A minibinder for a MerR family transcriptional regulator

The target, a MerR family transcriptional regulator from Alphaproteobacteria: MDFSIGELARQTGVKVPTIRYYEQIKLLPLPLRTAGQQRRYDAGYVSRLNFIRHARELGFTVEAIRELLAMSARPEYPCKEVDEIAQRHIADIDRRIEHLEILRSELQRAVTACRQENISDCQVLGTLSVPGHDHGKFP

The starting binder, 76 residues long: GEEEEEELEDRQMEAINEESEEIEKLFREGKLTRAEAFALARRRARENGFTRKSREIFIRIIEDFLEEEEAEAEEQ

The site combines a helical stretch of the target, bearing P17, T18, R20, Y21 and Q24, with a loop that includes R33 and R39 and a patch around R56 and E63. The binder meets it with its first and third helices. Each mutant is made from the best design so far, called the parent, and all substitutions are in the binder. The structures and effects described here are computed predictions, plausible but untested by experiment.

1. With F to M at position 65, the binder is predicted to be on par with the parent. In the third helix, F65 only grazes target R20, whereas methionine settles against it. The closer fit brings no evident advantage, and the parent stays.

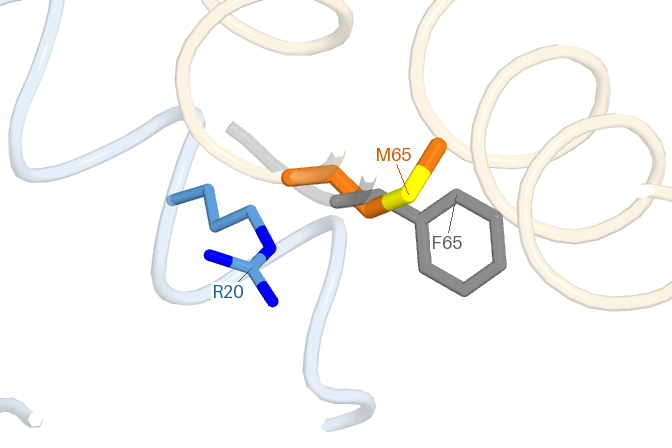
F to M at position 65 beside target R20, with the old side chain in gray, the new one in orange and the target in blue. In every panel, a dashed line is a polar contact in that particular model; only those that persist from model to model count as bonds in the text.

2. For E to D at position 24 and A to L at position 71, the predicted result is parity with the parent. The shorter acid in the first helix loses a faint touch with target P17, while leucine in the third reaches target Q37, where alanine only brushed target G36. Elsewhere, binder E67 gains a salt bridge to target R33 and binder E21 stops packing against target K15. Neither substitution is kept.

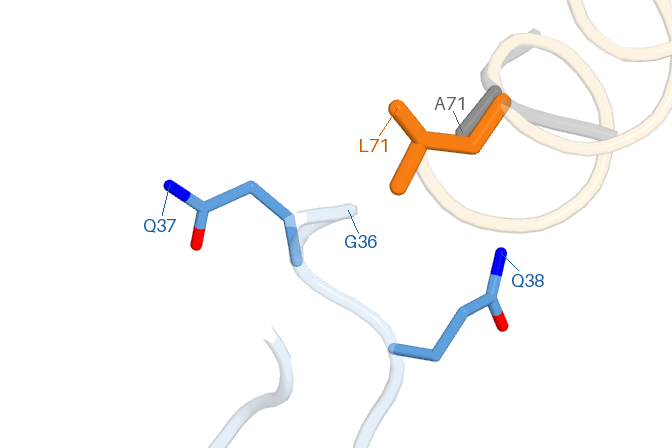
A to L at position 71, with target G36, Q37 and Q38.

3. Predicted binding worsens with E to V at position 9, D to M at 10, E to K at 21 and I to D at 61. In the parent, binder E9 skims target Y21, binder D10 and E21 form salt bridges with target R56 and K15, and binder I61 rests against target R20 and Y21. The mutant cannot be placed reliably, so its contacts are unknown. Facing a lysine with another lysine and putting charge into a packed position are both plausible costs, but no single substitution can be blamed. The parent stands.

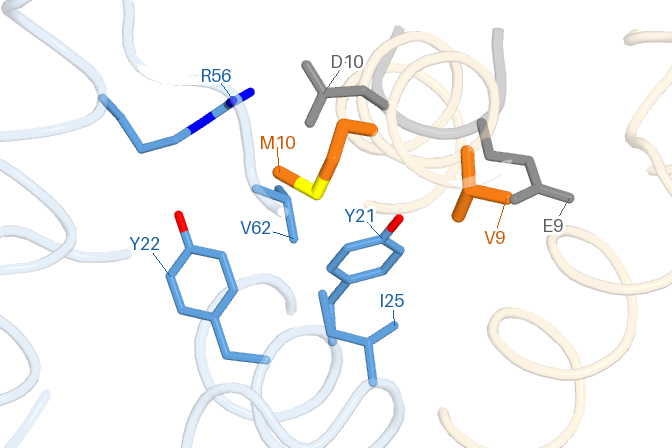
D to M at position 10 and E to V at position 9, laid onto the parent's pose, with target Y21, Y22, R56 and V62.

4. The mutant with I to V at position 16 and I to A at position 57 is predicted to be a looser binder than the parent. The isoleucines approach target Y21 from different helices, and I57 also touches target Q24. Trimming both probably leaves the tyrosine ring poorly covered, though there is no trustworthy pose to confirm this. Both substitutions are dropped.

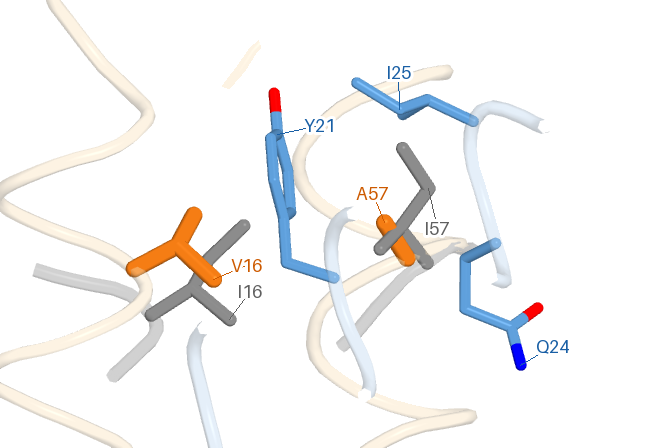
I to A at position 57 and I to V at position 16, with target Y21, Q24 and I25.

5. For I to S at position 57 alone, the prediction is a loss relative to the parent. Again no dependable binding arrangement emerges. Serine is small and polar, so the likely cause is the removal of nonpolar surface beside target Y21 and Q24. Isoleucine stays in the parent.

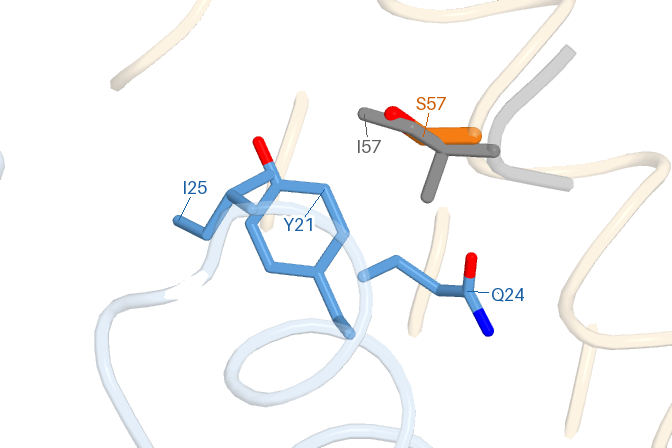
I to S at position 57, with target Y21, Q24 and I25.

6. Binding with E to D at position 68 is predicted to improve. In the third helix, E68 forms salt bridges with target R20 and R39, and aspartate keeps these while adding target R33. The charge is unchanged, which suggests that the shorter side chain positions it better among the arginines. Binder E67 also pairs with target R33, and binder E75 gains a hydrogen bond to target Q38. This mutant becomes the parent.

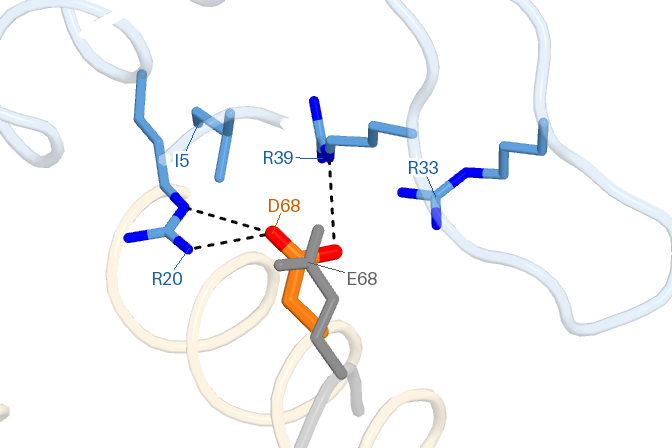
E to D at position 68, with target R20, R33 and R39.

7. With E to N at position 67, binding is expected to match the parent's. The glutamate's salt bridge to target R33 disappears, and asparagine finds no lasting partner. That bridge seems dispensable, perhaps because binder D68 already engages the same arginine. The parent keeps E67.

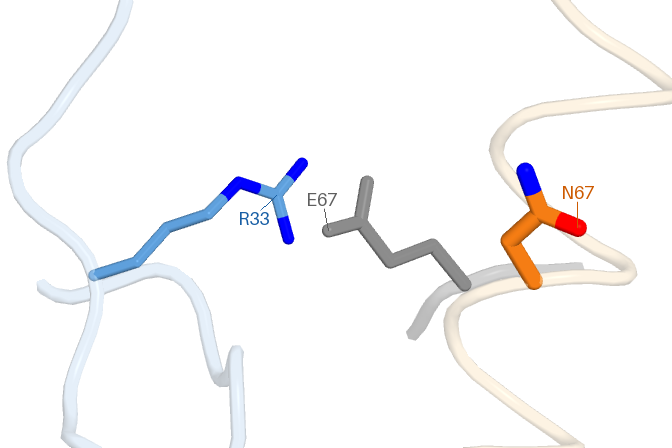
E to N at position 67, with target R33.

8. For D to L at position 10, the computed result is a gain over the parent. By now this first-helix aspartate has only marginal contact with target R56 and V62, whereas leucine lies against target Y21, a suitable partner for a nonpolar side chain. The helix also appears to resettle: binder E6 and E7 form salt bridges with target R66 and R56, and binder E9 hydrogen-bonds to target Y21, while binder I16 leaves that ring. The benefit may come from both the packing and the shift. L10 is carried forward.

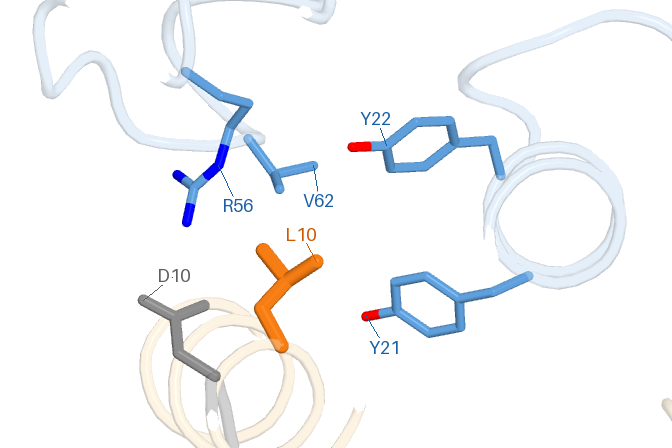
D to L at position 10, with the old binder laid onto the new pose and target Y21, Y22, R56 and V62 drawn.

9. Predicted binding worsens sharply with S to D at position 20. Both side chains sit against target P17, but aspartate brings more bulk and a charge that proline cannot help to satisfy. The poor match may displace the first helix, since the newly gained polar contacts of binder E6, E7 and E9 are lost. Serine is retained.

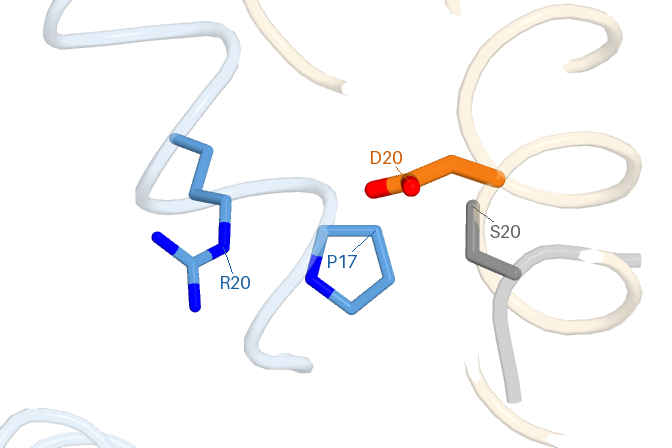
S to D at position 20, with target P17 and R20.

10. With F to Y at position 27, the binder is predicted to be about as tight as the parent. Neither ring makes sustained contact with the target, so the added hydroxyl in this part of the first helix has little to offer the interface. The parent is unchanged.

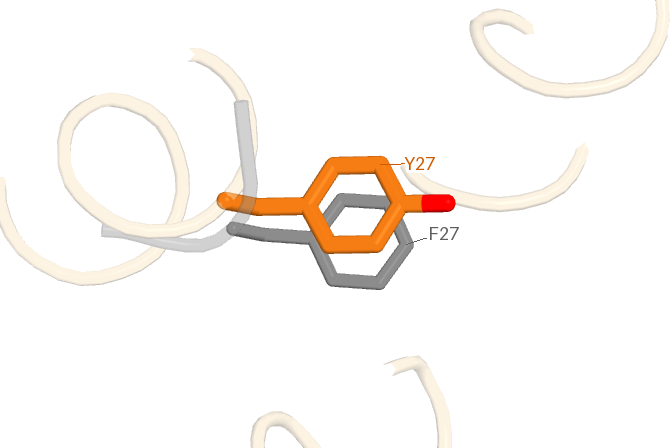
F to Y at position 27, with no target residue near enough to draw.

11. For M to Q at position 13, N to D at 17, R to P at 60 and I to V at 61, the predicted result is a loss against the parent. Binder Q13 still touches target Y21 but no longer T18. Binder D17 keeps a hydrogen bond to target T18, but loses the one to its backbone and the packing with target K15 and P17. Binder V61 reaches target R20 but falls short of P17. Binder P60 touches target Q24 as arginine did, although proline tends to disrupt a helix. Any of these could contribute, and none is adopted.

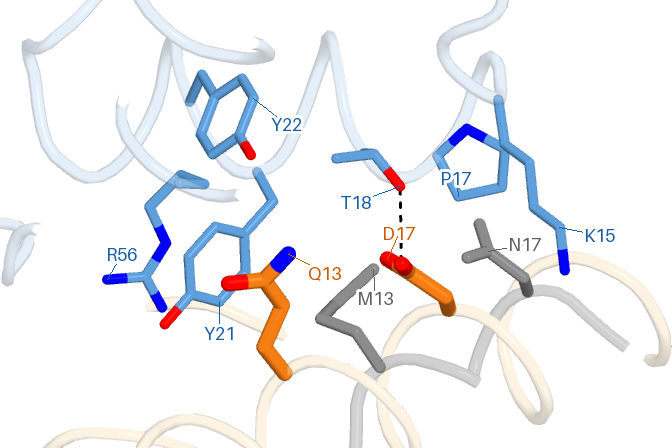
N to D at position 17 and M to Q at position 13, with target K15, P17, T18 and Y21.

12. Binding with M to T at position 13 is expected to worsen greatly. Methionine spans target T18 and Y21, while threonine reaches only Y21, and binder E7 and E9 lose their links to target R56 and Y21. Glutamine here also lost T18, so methionine's combination of length and nonpolar character is probably what suits this space. M13 stays.

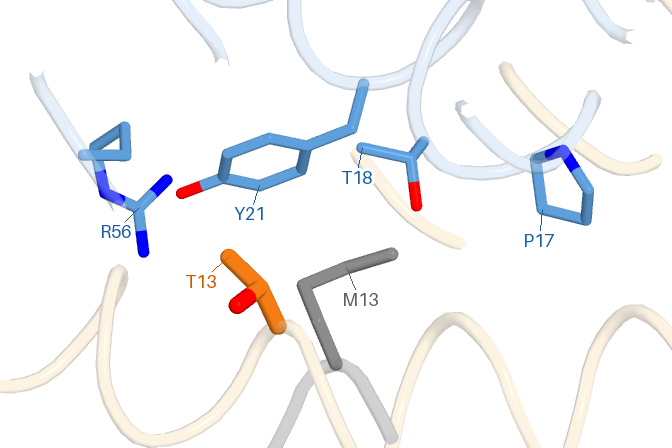
M to T at position 13, with target P17, T18, Y21 and R56.

13. With E to K at position 6, the binder is predicted to be looser than the parent. E6 has a salt bridge to target R66 and a backbone hydrogen bond with target Y21, whereas lysine merely brushes target T61. Binder E7 also loses target R56, and binder L10 comes away from target Y21. A positive charge near these arginines may push the start of the helix out of place. The lysine is discarded.

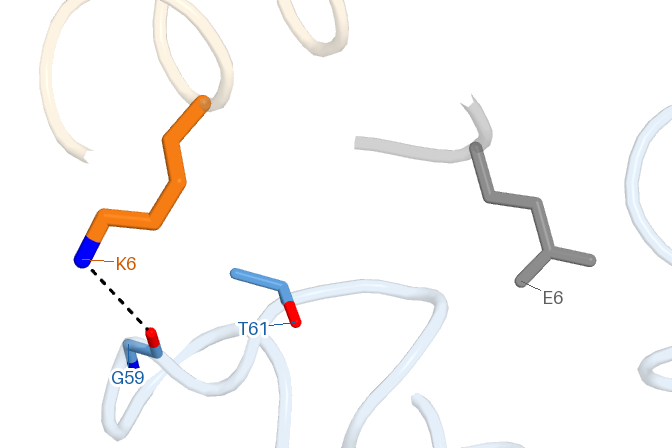
E to K at position 6, with the old binder laid onto the new pose and target G59 and T61 drawn.

14. For I to V at position 57 and E to A at position 75, the prediction is a gain over the parent. Valine preserves the packing against target Y21 and a backbone hydrogen bond with target Q24, so it apparently offers enough nonpolar bulk where serine did not. Alanine, near the binder's C-terminus, gives up the hydrogen bond to target Q38, and binder E6 newly touches target I25. These contacts do not clearly explain the gain, and both substitutions enter the parent together.

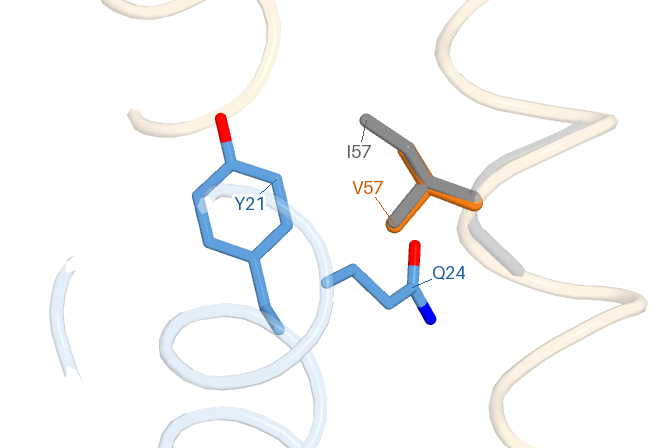
I to V at position 57, with target Y21 and Q24.

15. Predicted binding holds with A to L at position 71. Alanine now contacts target Q37 and Q38, and leucine only Q37. As in mutant 2, extra bulk beside this polar loop shows no clear benefit, and the parent remains.

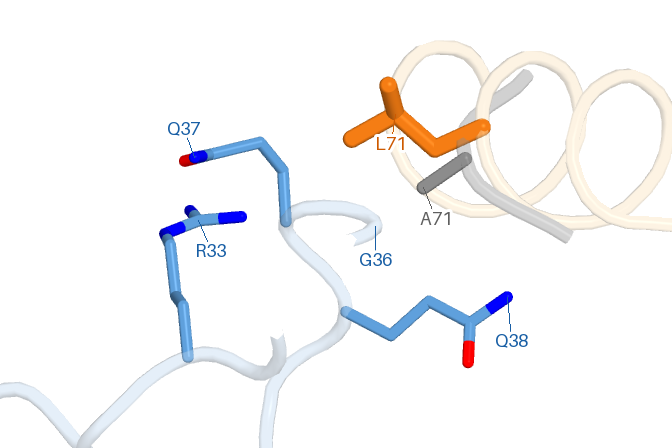
A to L at position 71, with target R33, G36, Q37 and Q38.

16. With A to S at position 35, the binder is expected to be level with the parent. This position is in the second helix, and neither residue has a persistent contact with the target. Binder E6 loses its touch with target I25, at no evident cost. The substitution is not kept.

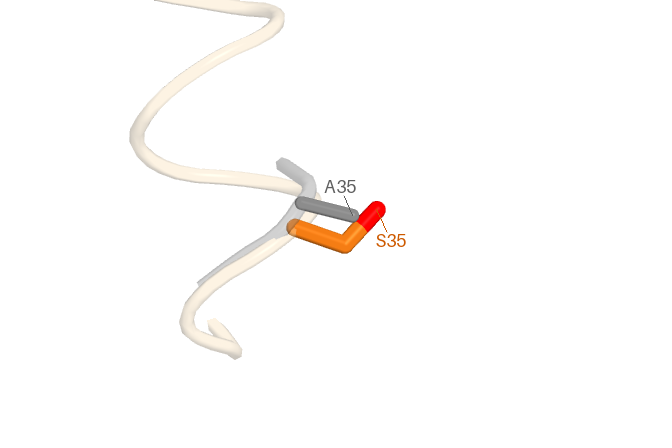
A to S at position 35, with no target residue within drawing range.

17. For E to T at position 6, E to Q at 19, D to S at 64 and A to L at 71, the computed result is a gain over the parent. Binder T6 trades contacts with target Y21, I25 and R66 for packing against target V62, and binder E3 now hydrogen-bonds to target T61. The R66 salt bridge is thus not essential, which suggests that lysine's problem here was its own charge or length. Binder S64 replaces a salt bridge to target R39 with hydrogen bonds to target R20 and R39. Position 19 stays clear of the target, and binder L71 again meets target Q37. Leucine made no difference alone, but credit cannot be assigned within this group, and the whole set is kept.

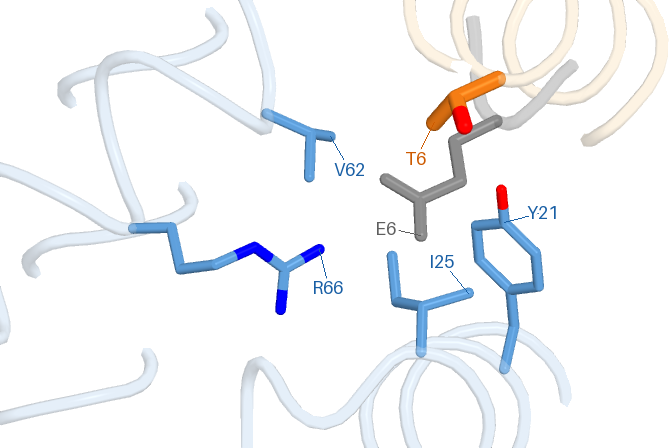
E to T at position 6, with target Y21, I25, V62 and R66.

Mutant 17 is the best design overall, predicted to bind far better than the start and with a confidently modelled interface. It carries T6, L10, Q19, V57, S64, D68, L71 and A75.

Its sequence: GEEEETELELRQMEAINEQSEEIEKLFREGKLTRAEAFALARRRARENGFTRKSREVFIRIIESFLEDEELEAEAQ

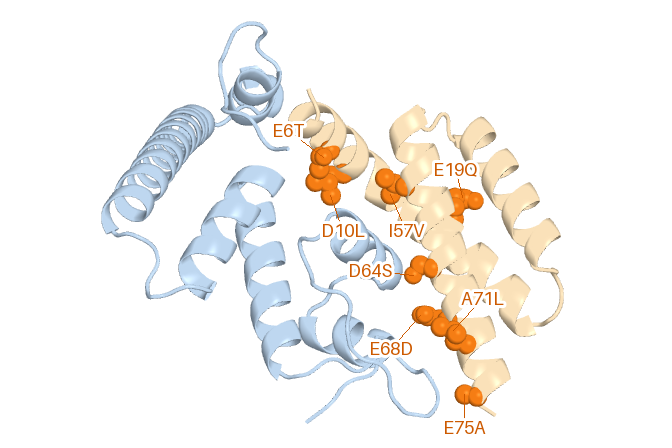
The final complex, with the target in pale blue, the binder in pale orange and side chains that differ from the start as orange spheres.

The predictions favor a binder that surrounds target Y21 with nonpolar side chains: leucine at position 10, methionine at 13, which also reaches target T18, and valine or isoleucine at 57. Beside target P17 and T18, they favor a small, uncharged serine at 20. Binder N17 and I61 also hold this region, although they are never varied alone.

Around that core, the predictions favor polar partners for the target's arginines, above all aspartate at 68 among target R20, R33 and R39. In the best design, binder S64 hydrogen-bonds to the same cluster and binder E7 pairs with target R56, while position 6 takes a neutral threonine. The substitutions tried at 27, 35, 65, 67 and 71 make little predicted difference on their own. The changes to avoid are aspartate at 20 and threonine at 13, which carry the largest predicted penalties, followed by serine at 57 and lysine at 6.